# Shaping a nanobody against Sez_1569

How does a binder cover exposed aromatic rings while also satisfying the charged side chains and backbone groups around them? That is the problem posed by this site on the UPF0398 protein Sez_1569 of Streptococcus equi subsp. zooepidemicus.

Target sequence: MTAILVTGYRSFELGIFSEKDKRVAIIKKAIKRDLIAYLEEGVDWFIFTGNLGFEQWALEVANDLKKTYPLKTATIFAFETHGSTWNDRNQQHLQQFRATDFVKYSYPSYESPKQLKSYHHFLIHNTDGAYLFYDSEHETRLSYLVAAMKEQPCYPLSFLNFERLNDIADE

Starting nanobody: EVQLVESGGRLVRTGGSLRLSCAASGFTDRIDAVGWFRQAPGKEREVVAAIGWDYTWSWHADFVKGRFTISRDNAKNTVYLQMNSLKPEDTAVYYCAAIDKFDASSSDDFDYWGQGTQVTVSS

Predicted complex (target, then binder):
Amino acid sequence: MTAILVTGYRSFELGIFSEKDKRVAIIKKAIKRDLIAYLEEGVDWFIFTGNLGFEQWALEVANDLKKTYPLKTATIFAFETHGSTWNDRNQQHLQQFRATDFVKYSYPSYESPKQLKSYHHFLIHNTDGAYLFYDSEHETRLSYLVAAMKEQPCYPLSFLNFERLNDIADE
Amino acid sequence: EVQLVESGGRLVRTGGSLRLSCAASGFTDRIDAVGWFRQAPGKEREVVAAIGWDYTWSWHADFVKGRFTISRDNAKNTVYLQMNSLKPEDTAVYYCAAIDKFDASSSDDFDYWGQGTQVTVSS
Repeated sequence: MTAILVTGYRSFELGIFSEKDKRVAIIKKAIKRDLIAYLEEGVDWFIFTGNLGFEQWALEVANDLKKTYPLKTATIFAFETHGSTWNDRNQQHLQQFRATDFVKYSYPSYESPKQLKSYHHFLIHNTDGAYLFYDSEHETRLSYLVAAMKEQPCYPLSFLNFERLNDIADE
Repeated sequence: EVQLVESGGRLVRTGGSLRLSCAASGFTDRIDAVGWFRQAPGKEREVVAAIGWDYTWSWHADFVKGRFTISRDNAKNTVYLQMNSLKPEDTAVYYCAAIDKFDASSSDDFDYWGQGTQVTVSS
């Protein structure tokens, strides 16, 4: 069993507020290529945290690839309250995360920053590496998780960045 | 428990400038990002610009790029929208909205909303 944590920018961090945004198709094309490369290396699990944006698009791609590859998906939520205030459309996307092959909730609800630190350590300890849409040119709070991953010895990190997306868009 | 209050909306002439303010109060440590939205009569609400609460990133919609600038004053818990080269098409009620750090949503589903401020651009 080889599991890759898949996470990245949320849609609003990219300025993407519509599913029709041209950038979404380009990002999903990159995701498809990268997930296939993992599958061909023997990865059999993709692990999510339940966030909209990159993770949503990656789960959609993974679900399509299930038709061809023997892969499994998991969602490890930080809190049982995740997405509780989201509108109907976003609740539909959340339901896809709740329908992954494995689902876990780490805590009932947010109480302190210590929970998030423990949650990040759990994600890293229970995966064999990570695939992220994250770029040093656009730092967000995802930097805390990235820093924790970099502190983990022998934890492979692979990044999708804006340069790669520009190259794909030019094809 | 985050409260947002917009101010600064008024009547201005085409080509004019205006600065909107969004004052945040309450549990502002829970804020992840703030966005400016607008809604003209009979139209759907649309996002104008957004900024990370930690000021590490900002974003502007293409229809306002080069004319509007979002910014934050860390000392005042206030987000601004500087609006230049105003057009009649910019006439709308402008809202600020915020995303909660720990229960963040995406798209136009921000967690906290102000009551809005009217901007009117005359010919």

All structures and binding outcomes here are computed predictions, not measurements. Numbering runs sequentially along each chain, without an antibody scheme.

Initially, the binder's Trp57 and Trp59 in CDR2 cover target Phe12 and Phe17, respectively. Its Asp32 in CDR1 pairs with target Arg10 and Arg141, and CDR3 reaches target Trp86 and Tyr110. Each variant is compared with the parent sequence, the best design so far.

## 1. A104E

The binder bearing A104E is predicted to perform like the parent sequence. In CDR3, Ala104 hydrogen-bonds through its backbone to target Trp86. Glutamate, in a different pose, instead bonds to target His120 and lies against Leu116, Arg141 and Tyr144. The exchange appears even, and alanine stays.

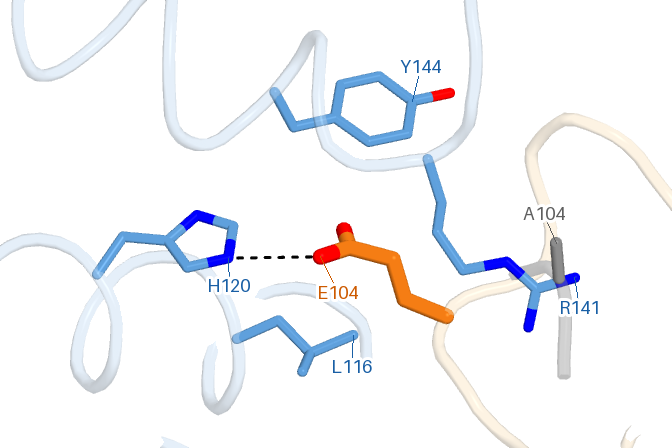
A104E, with the old binder laid onto the new pose, shows the old side chain in gray, the new in orange, and target Leu116, His120, Arg141 and Tyr144 in blue. Each close-up shows one of several predicted models, with close polar atoms joined by dashes; some don't hold up in repeat predictions, and the text doesn't count them.

## 2. K101I

Here is the prediction for K101I: it binds the target better. Lys101 in CDR3 holds a positive charge near target Arg141, whereas neutral isoleucine makes a backbone hydrogen bond to that arginine. Binder Thr56 also gains a backbone bond to target Glu139, though binder Asp32 loses its salt bridge to Arg141. Relief of repulsion plausibly contributes, and K101I is carried forward.

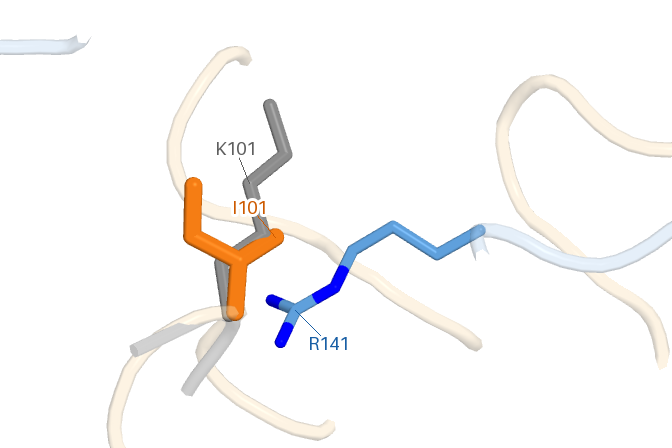
K101I beside target Arg141.

## 3. W57E + I101Y + F102V + S106W

Once W57E + I101Y + F102V + S106W is introduced, the binder is expected to bind far more loosely. No reliable pose emerges, so the new contacts are unknown. Removing Trp57, which spans target Phe12, Glu13 and His138 through Thr140, could be costly, as could added bulk near target Ser11. No single mutation can be blamed, and none is kept.

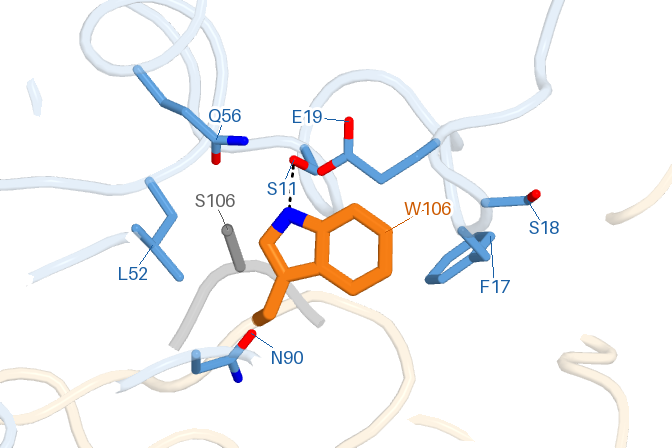
S106W among target Ser11, Phe17, Leu52 and Asn90.

## 4. A33V + S58N + D103S + S107Q

With A33V + S58N + D103S + S107Q, predicted binding goes down sharply. Val33 sits more fully against target Phe12, Asn58 still only grazes target His138, and Gln107 reaches target Phe17, Ser18 and Arg89. However, position 103 trades its hydrogen bond to target Trp86 for a backbone bond to Arg10, and binder Thr56 loses its bonds to the target's Glu139 backbone. These losses may outweigh the gains, and the set is dropped.

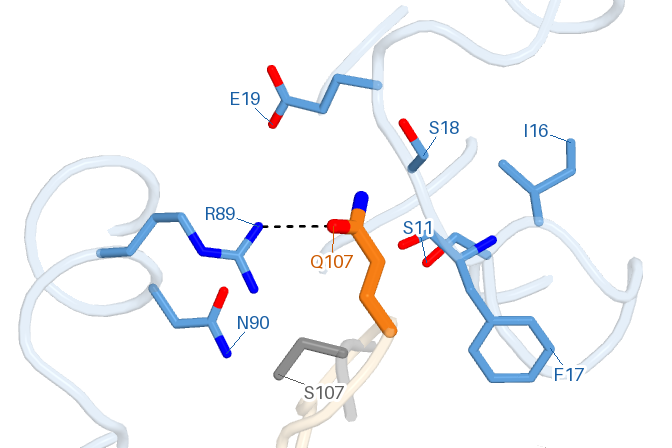
S107Q near target Phe17, Ser18 and Arg89.

## 5. W59D + F102W + A104Q + S106M

For W59D + F102W + A104Q + S106M, the computed call is worse binding. Trp59 bonds to the target's Phe12 backbone and covers Leu14, Gly15 and Phe17, while aspartate retains only Gly15. The CDR3 replacements add contacts, including target Phe79, Tyr119 and Phe12, but CDR2 loses its backbone pairing with target Glu139. A charge probably suits the hydrophobic patch poorly, although this variant cannot isolate that effect. The parent sequence stands.

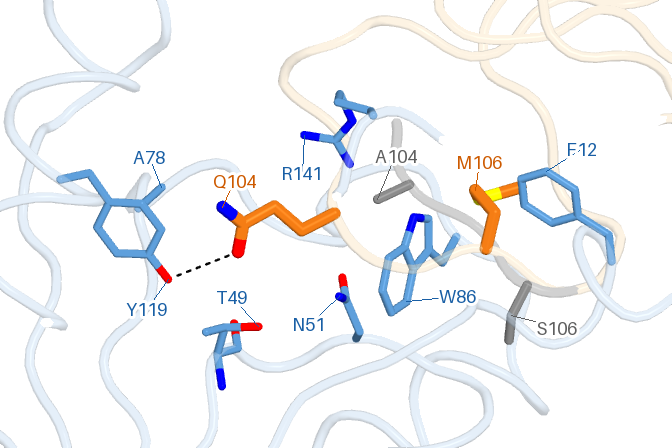
A104Q and S106M with target Phe12, Asn51, Trp86 and Tyr119.

## 6. F102P + D103L + A104S + S106G

The F102P + D103L + A104S + S106G variant's modelled grip is slightly tighter than before. Pro102 maintains contact with target Tyr110, Leu103 bonds through its backbone to target Trp86, and Ser104 bonds to target Arg10. Where Ser106 merely brushes target Ser11, Gly106 pairs backbone to backbone with Ser11 and Phe12. Having no side chain may let it approach more closely. All four mutations share the credit and are kept.

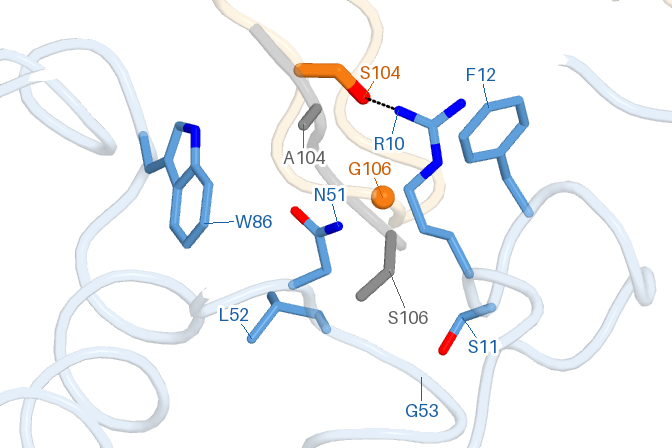
S106G and A104S beside target Arg10, Ser11, Phe12 and Trp86.

## 7. D54G

The binder bearing D54G is predicted to slightly outperform the parent sequence. Neither residue at this CDR2 position contacts the target consistently. Elsewhere, binder Asp109 trades a hydrogen bond to target Asn87 for one to Asn90, which binder Ser107 releases. The contacts do not clearly explain the gain, but D54G is kept.

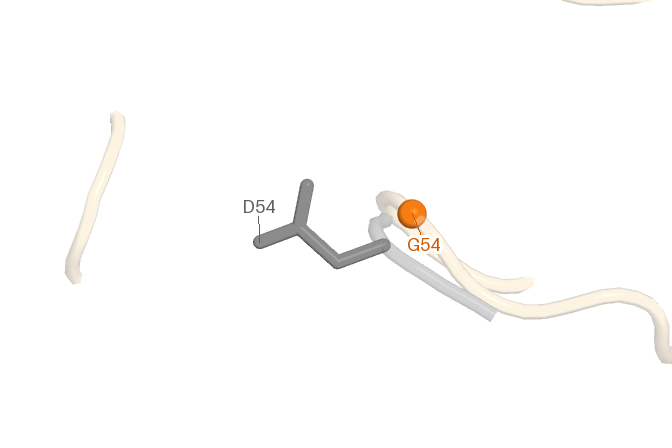
D54G, with no target residue close enough to draw.

## 8. D32W + T56S + W59F + S107W

Here is the prediction for D32W + T56S + W59F + S107W: it binds far worse. The complex is too uncertain to assign contacts. Chemically, Trp32 cannot preserve the salt bridge to target Arg10, Phe59 lacks tryptophan's hydrogen-bonding ring nitrogen, and Trp107 may crowd target Phe17 and Asn90. Any of these could matter, and all four mutations are discarded.

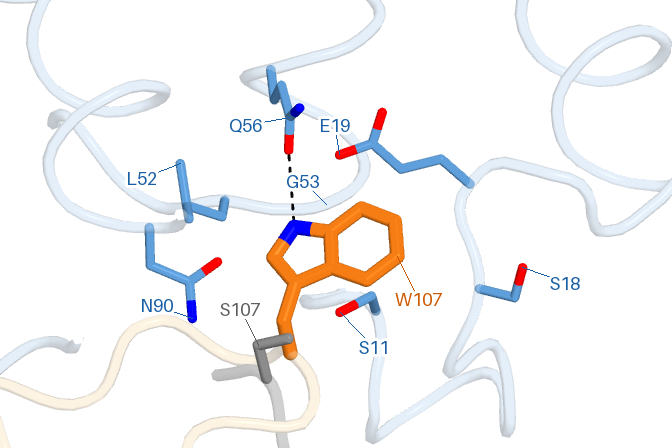
S107W among target Ser11, Ser18, Leu52 and Asn90.

## 9. G54S + I101K + P102F + L103K

Once G54S + I101K + P102F + L103K is introduced, the binder is expected to bind about as before. Ser54 makes no steady contact, Phe102 still meets target Tyr110, and Lys103 bonds through its backbone to target Thr85 and Trp86. Lys101 now makes a backbone bond to target Arg141, which also pairs with binder Asp32. Any penalty for lysine at 101 therefore seems to depend on its surroundings. The parent sequence stays.

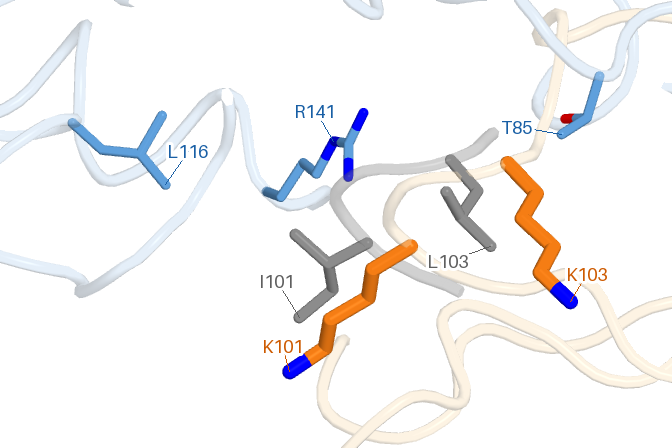
L103K and I101K with target Thr85, Leu116 and Arg141.

## 10. T56R

With T56R, predicted binding stays put. Thr56 in CDR2 bonds to the backbone of target Glu139. Arginine forms a salt bridge and a hydrogen bond with that glutamate and reaches the target's Ser136 backbone. The cost of ordering and desolvating a long, charged side chain may cancel the benefit. Threonine is retained.

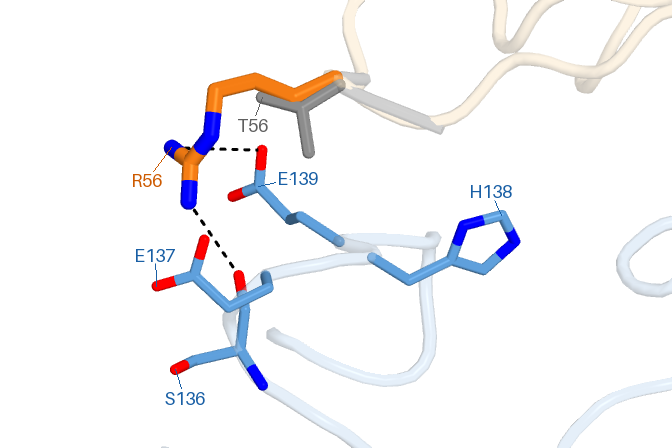
T56R alongside target Ser136 through Glu139.

## 11. D109I

For D109I, the computed call is worse binding. Asp109 in CDR3 hydrogen-bonds to target Asn90 and the Asn87 backbone. Isoleucine rests against target Trp86 and Asn87, but its side chain cannot accept hydrogen bonds. Binder Leu103 and Ser105 also lose their bonds to target Trp86 and Asn90, suggesting an interdependent polar network. Aspartate stays.

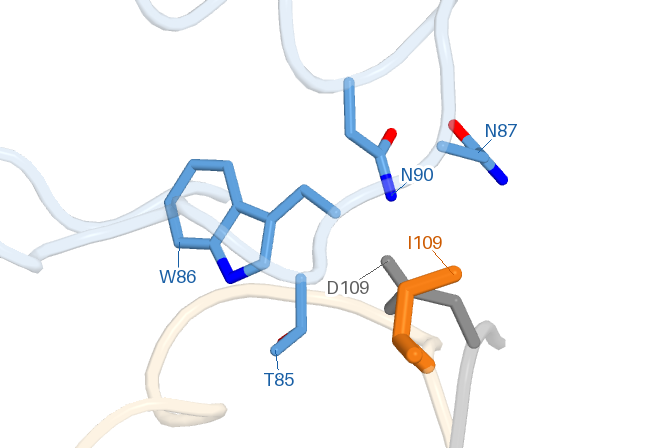
D109I near target Thr85, Trp86, Asn87 and Asn90.

## 12. D109N

The D109N variant's modelled grip is looser than before. Asparagine nearly matches aspartate in shape, yet only leans on target Trp86, and the same hydrogen bonds disappear as with isoleucine. Together, these variants suggest that the network needs the carboxylate, with its charge and two acceptor oxygens. The mutation is dropped.

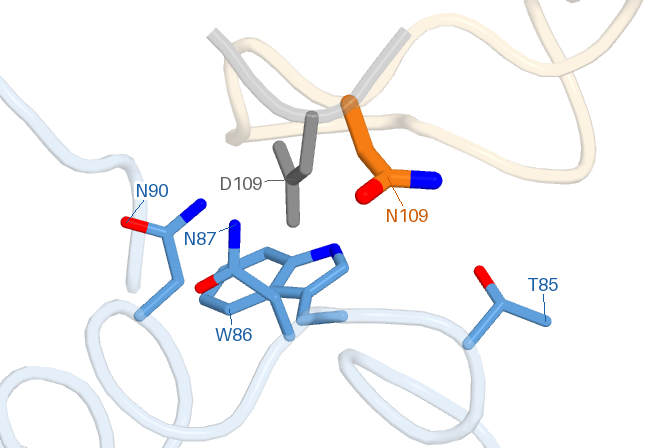
D109N near target Thr85, Trp86, Asn87 and Asn90.

## 13. S107V

The binder bearing S107V is predicted to underperform the parent sequence. Ser107 in CDR3 lightly touches target Phe12, Phe17, Arg89 and Asn90, whereas valine presses against target Ser11 and Leu52. The contacts alone do not explain the loss. A preference for small size would fit this result and the Gln107 and Trp107 variants, although those carry other mutations. Serine remains.

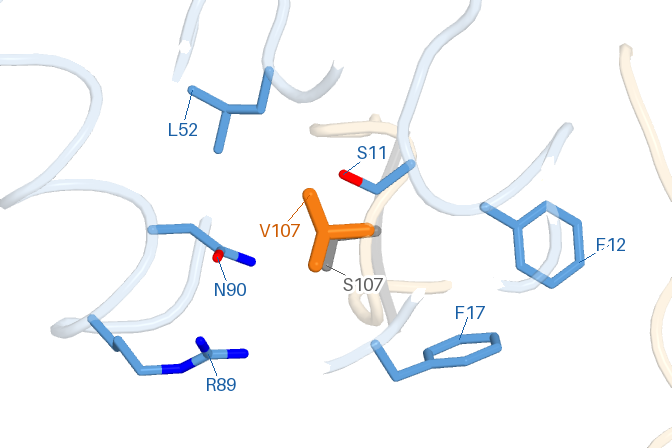
S107V among target Ser11, Phe12, Phe17 and Leu52.

## 14. Y55N

Here is the prediction for Y55N: it binds about the same. Tyr55 in CDR2 lies across target Glu139, Thr140, Arg141 and Tyr144. Asparagine covers only Thr140 and Arg141 but bonds to the latter's backbone, perhaps offsetting the smaller footprint. Binder Thr56 meanwhile switches its bonding from the backbone of target Glu139 to the side chain. Tyrosine is kept.

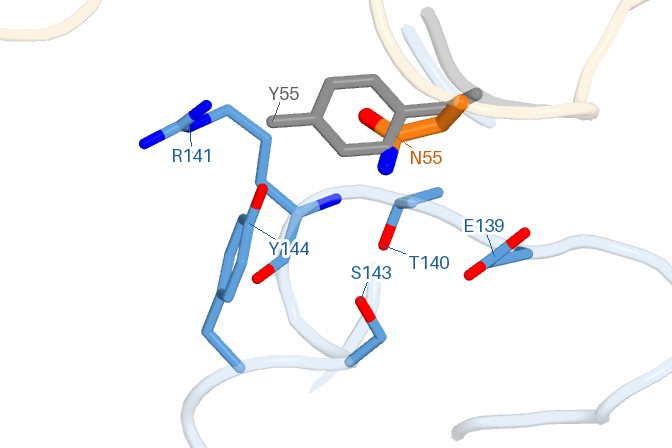
Y55N beside target Glu139, Thr140, Arg141 and Tyr144.

## 15. D32Y

Once D32Y is introduced, the binder is expected to bind much as before. Asp32 pairs with target Arg10 but sits near the like charge of Glu13. In a shifted pose, tyrosine gives up the salt bridge, contacts target Phe12, and hydrogen-bonds to Glu13 and the Arg141 backbone. Gains and losses apparently balance, and the mutation is not adopted.

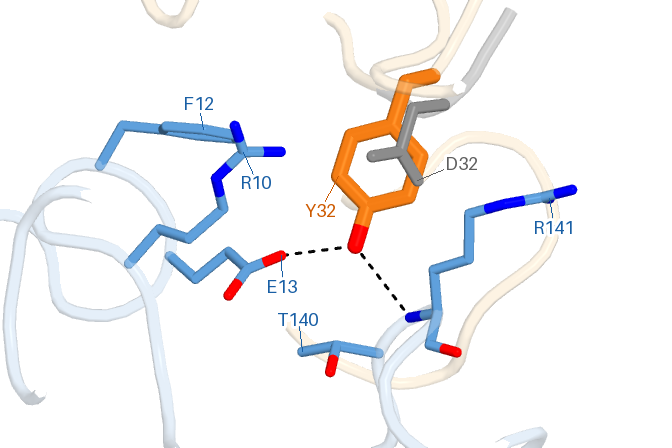
D32Y with target Arg10, Phe12, Glu13 and Arg141.

## What the target asks of a binder

The best design carries D54G + K101I + F102P + D103L + A104S + S106G. Its interface is confidently modelled, and it is predicted to bind far better than the starting nanobody.

Final sequence: EVQLVESGGRLVRTGGSLRLSCAASGFTDRIDAVGWFRQAPGKEREVVAAIGWGYTWSWHADFVKGRFTISRDNAKNTVYLQMNSLKPEDTAVYYCAAIDIPLSSGSDDFDYWGQGTQVTVSS

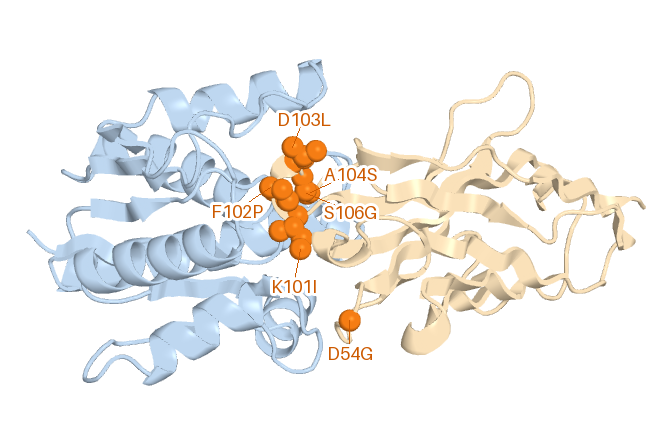
The final complex, with the target in pale blue, the binder in pale orange, and side chains that differ from the start as orange spheres.

The predictions favor hydrophobic cover for target Phe12 and Phe17, supplied by binder Trp57 and Trp59 with Ala33, Val47, Ile99 and Phe110. Beside this patch, CDR2 pairs with the target's Glu139 backbone, and binder Asp108 forms a salt bridge with target Arg89. In CDR3, the predictions favor aspartate at 109 for target Asn87 and Asn90, small residues at 106 and 107, and, at least in the starting loop, neutral isoleucine at 101 beside target Arg141.

Binder positions 32, 55 and 56 each tolerate a quite different side chain that offers alternative polar contacts, and glycine is slightly preferred over aspartate at 54. The predictions argue against removing the carboxylate at 109 or enlarging 107. More tentatively, since the evidence comes from combined mutations, they also argue against replacing either Trp57 or Trp59 with an acidic residue.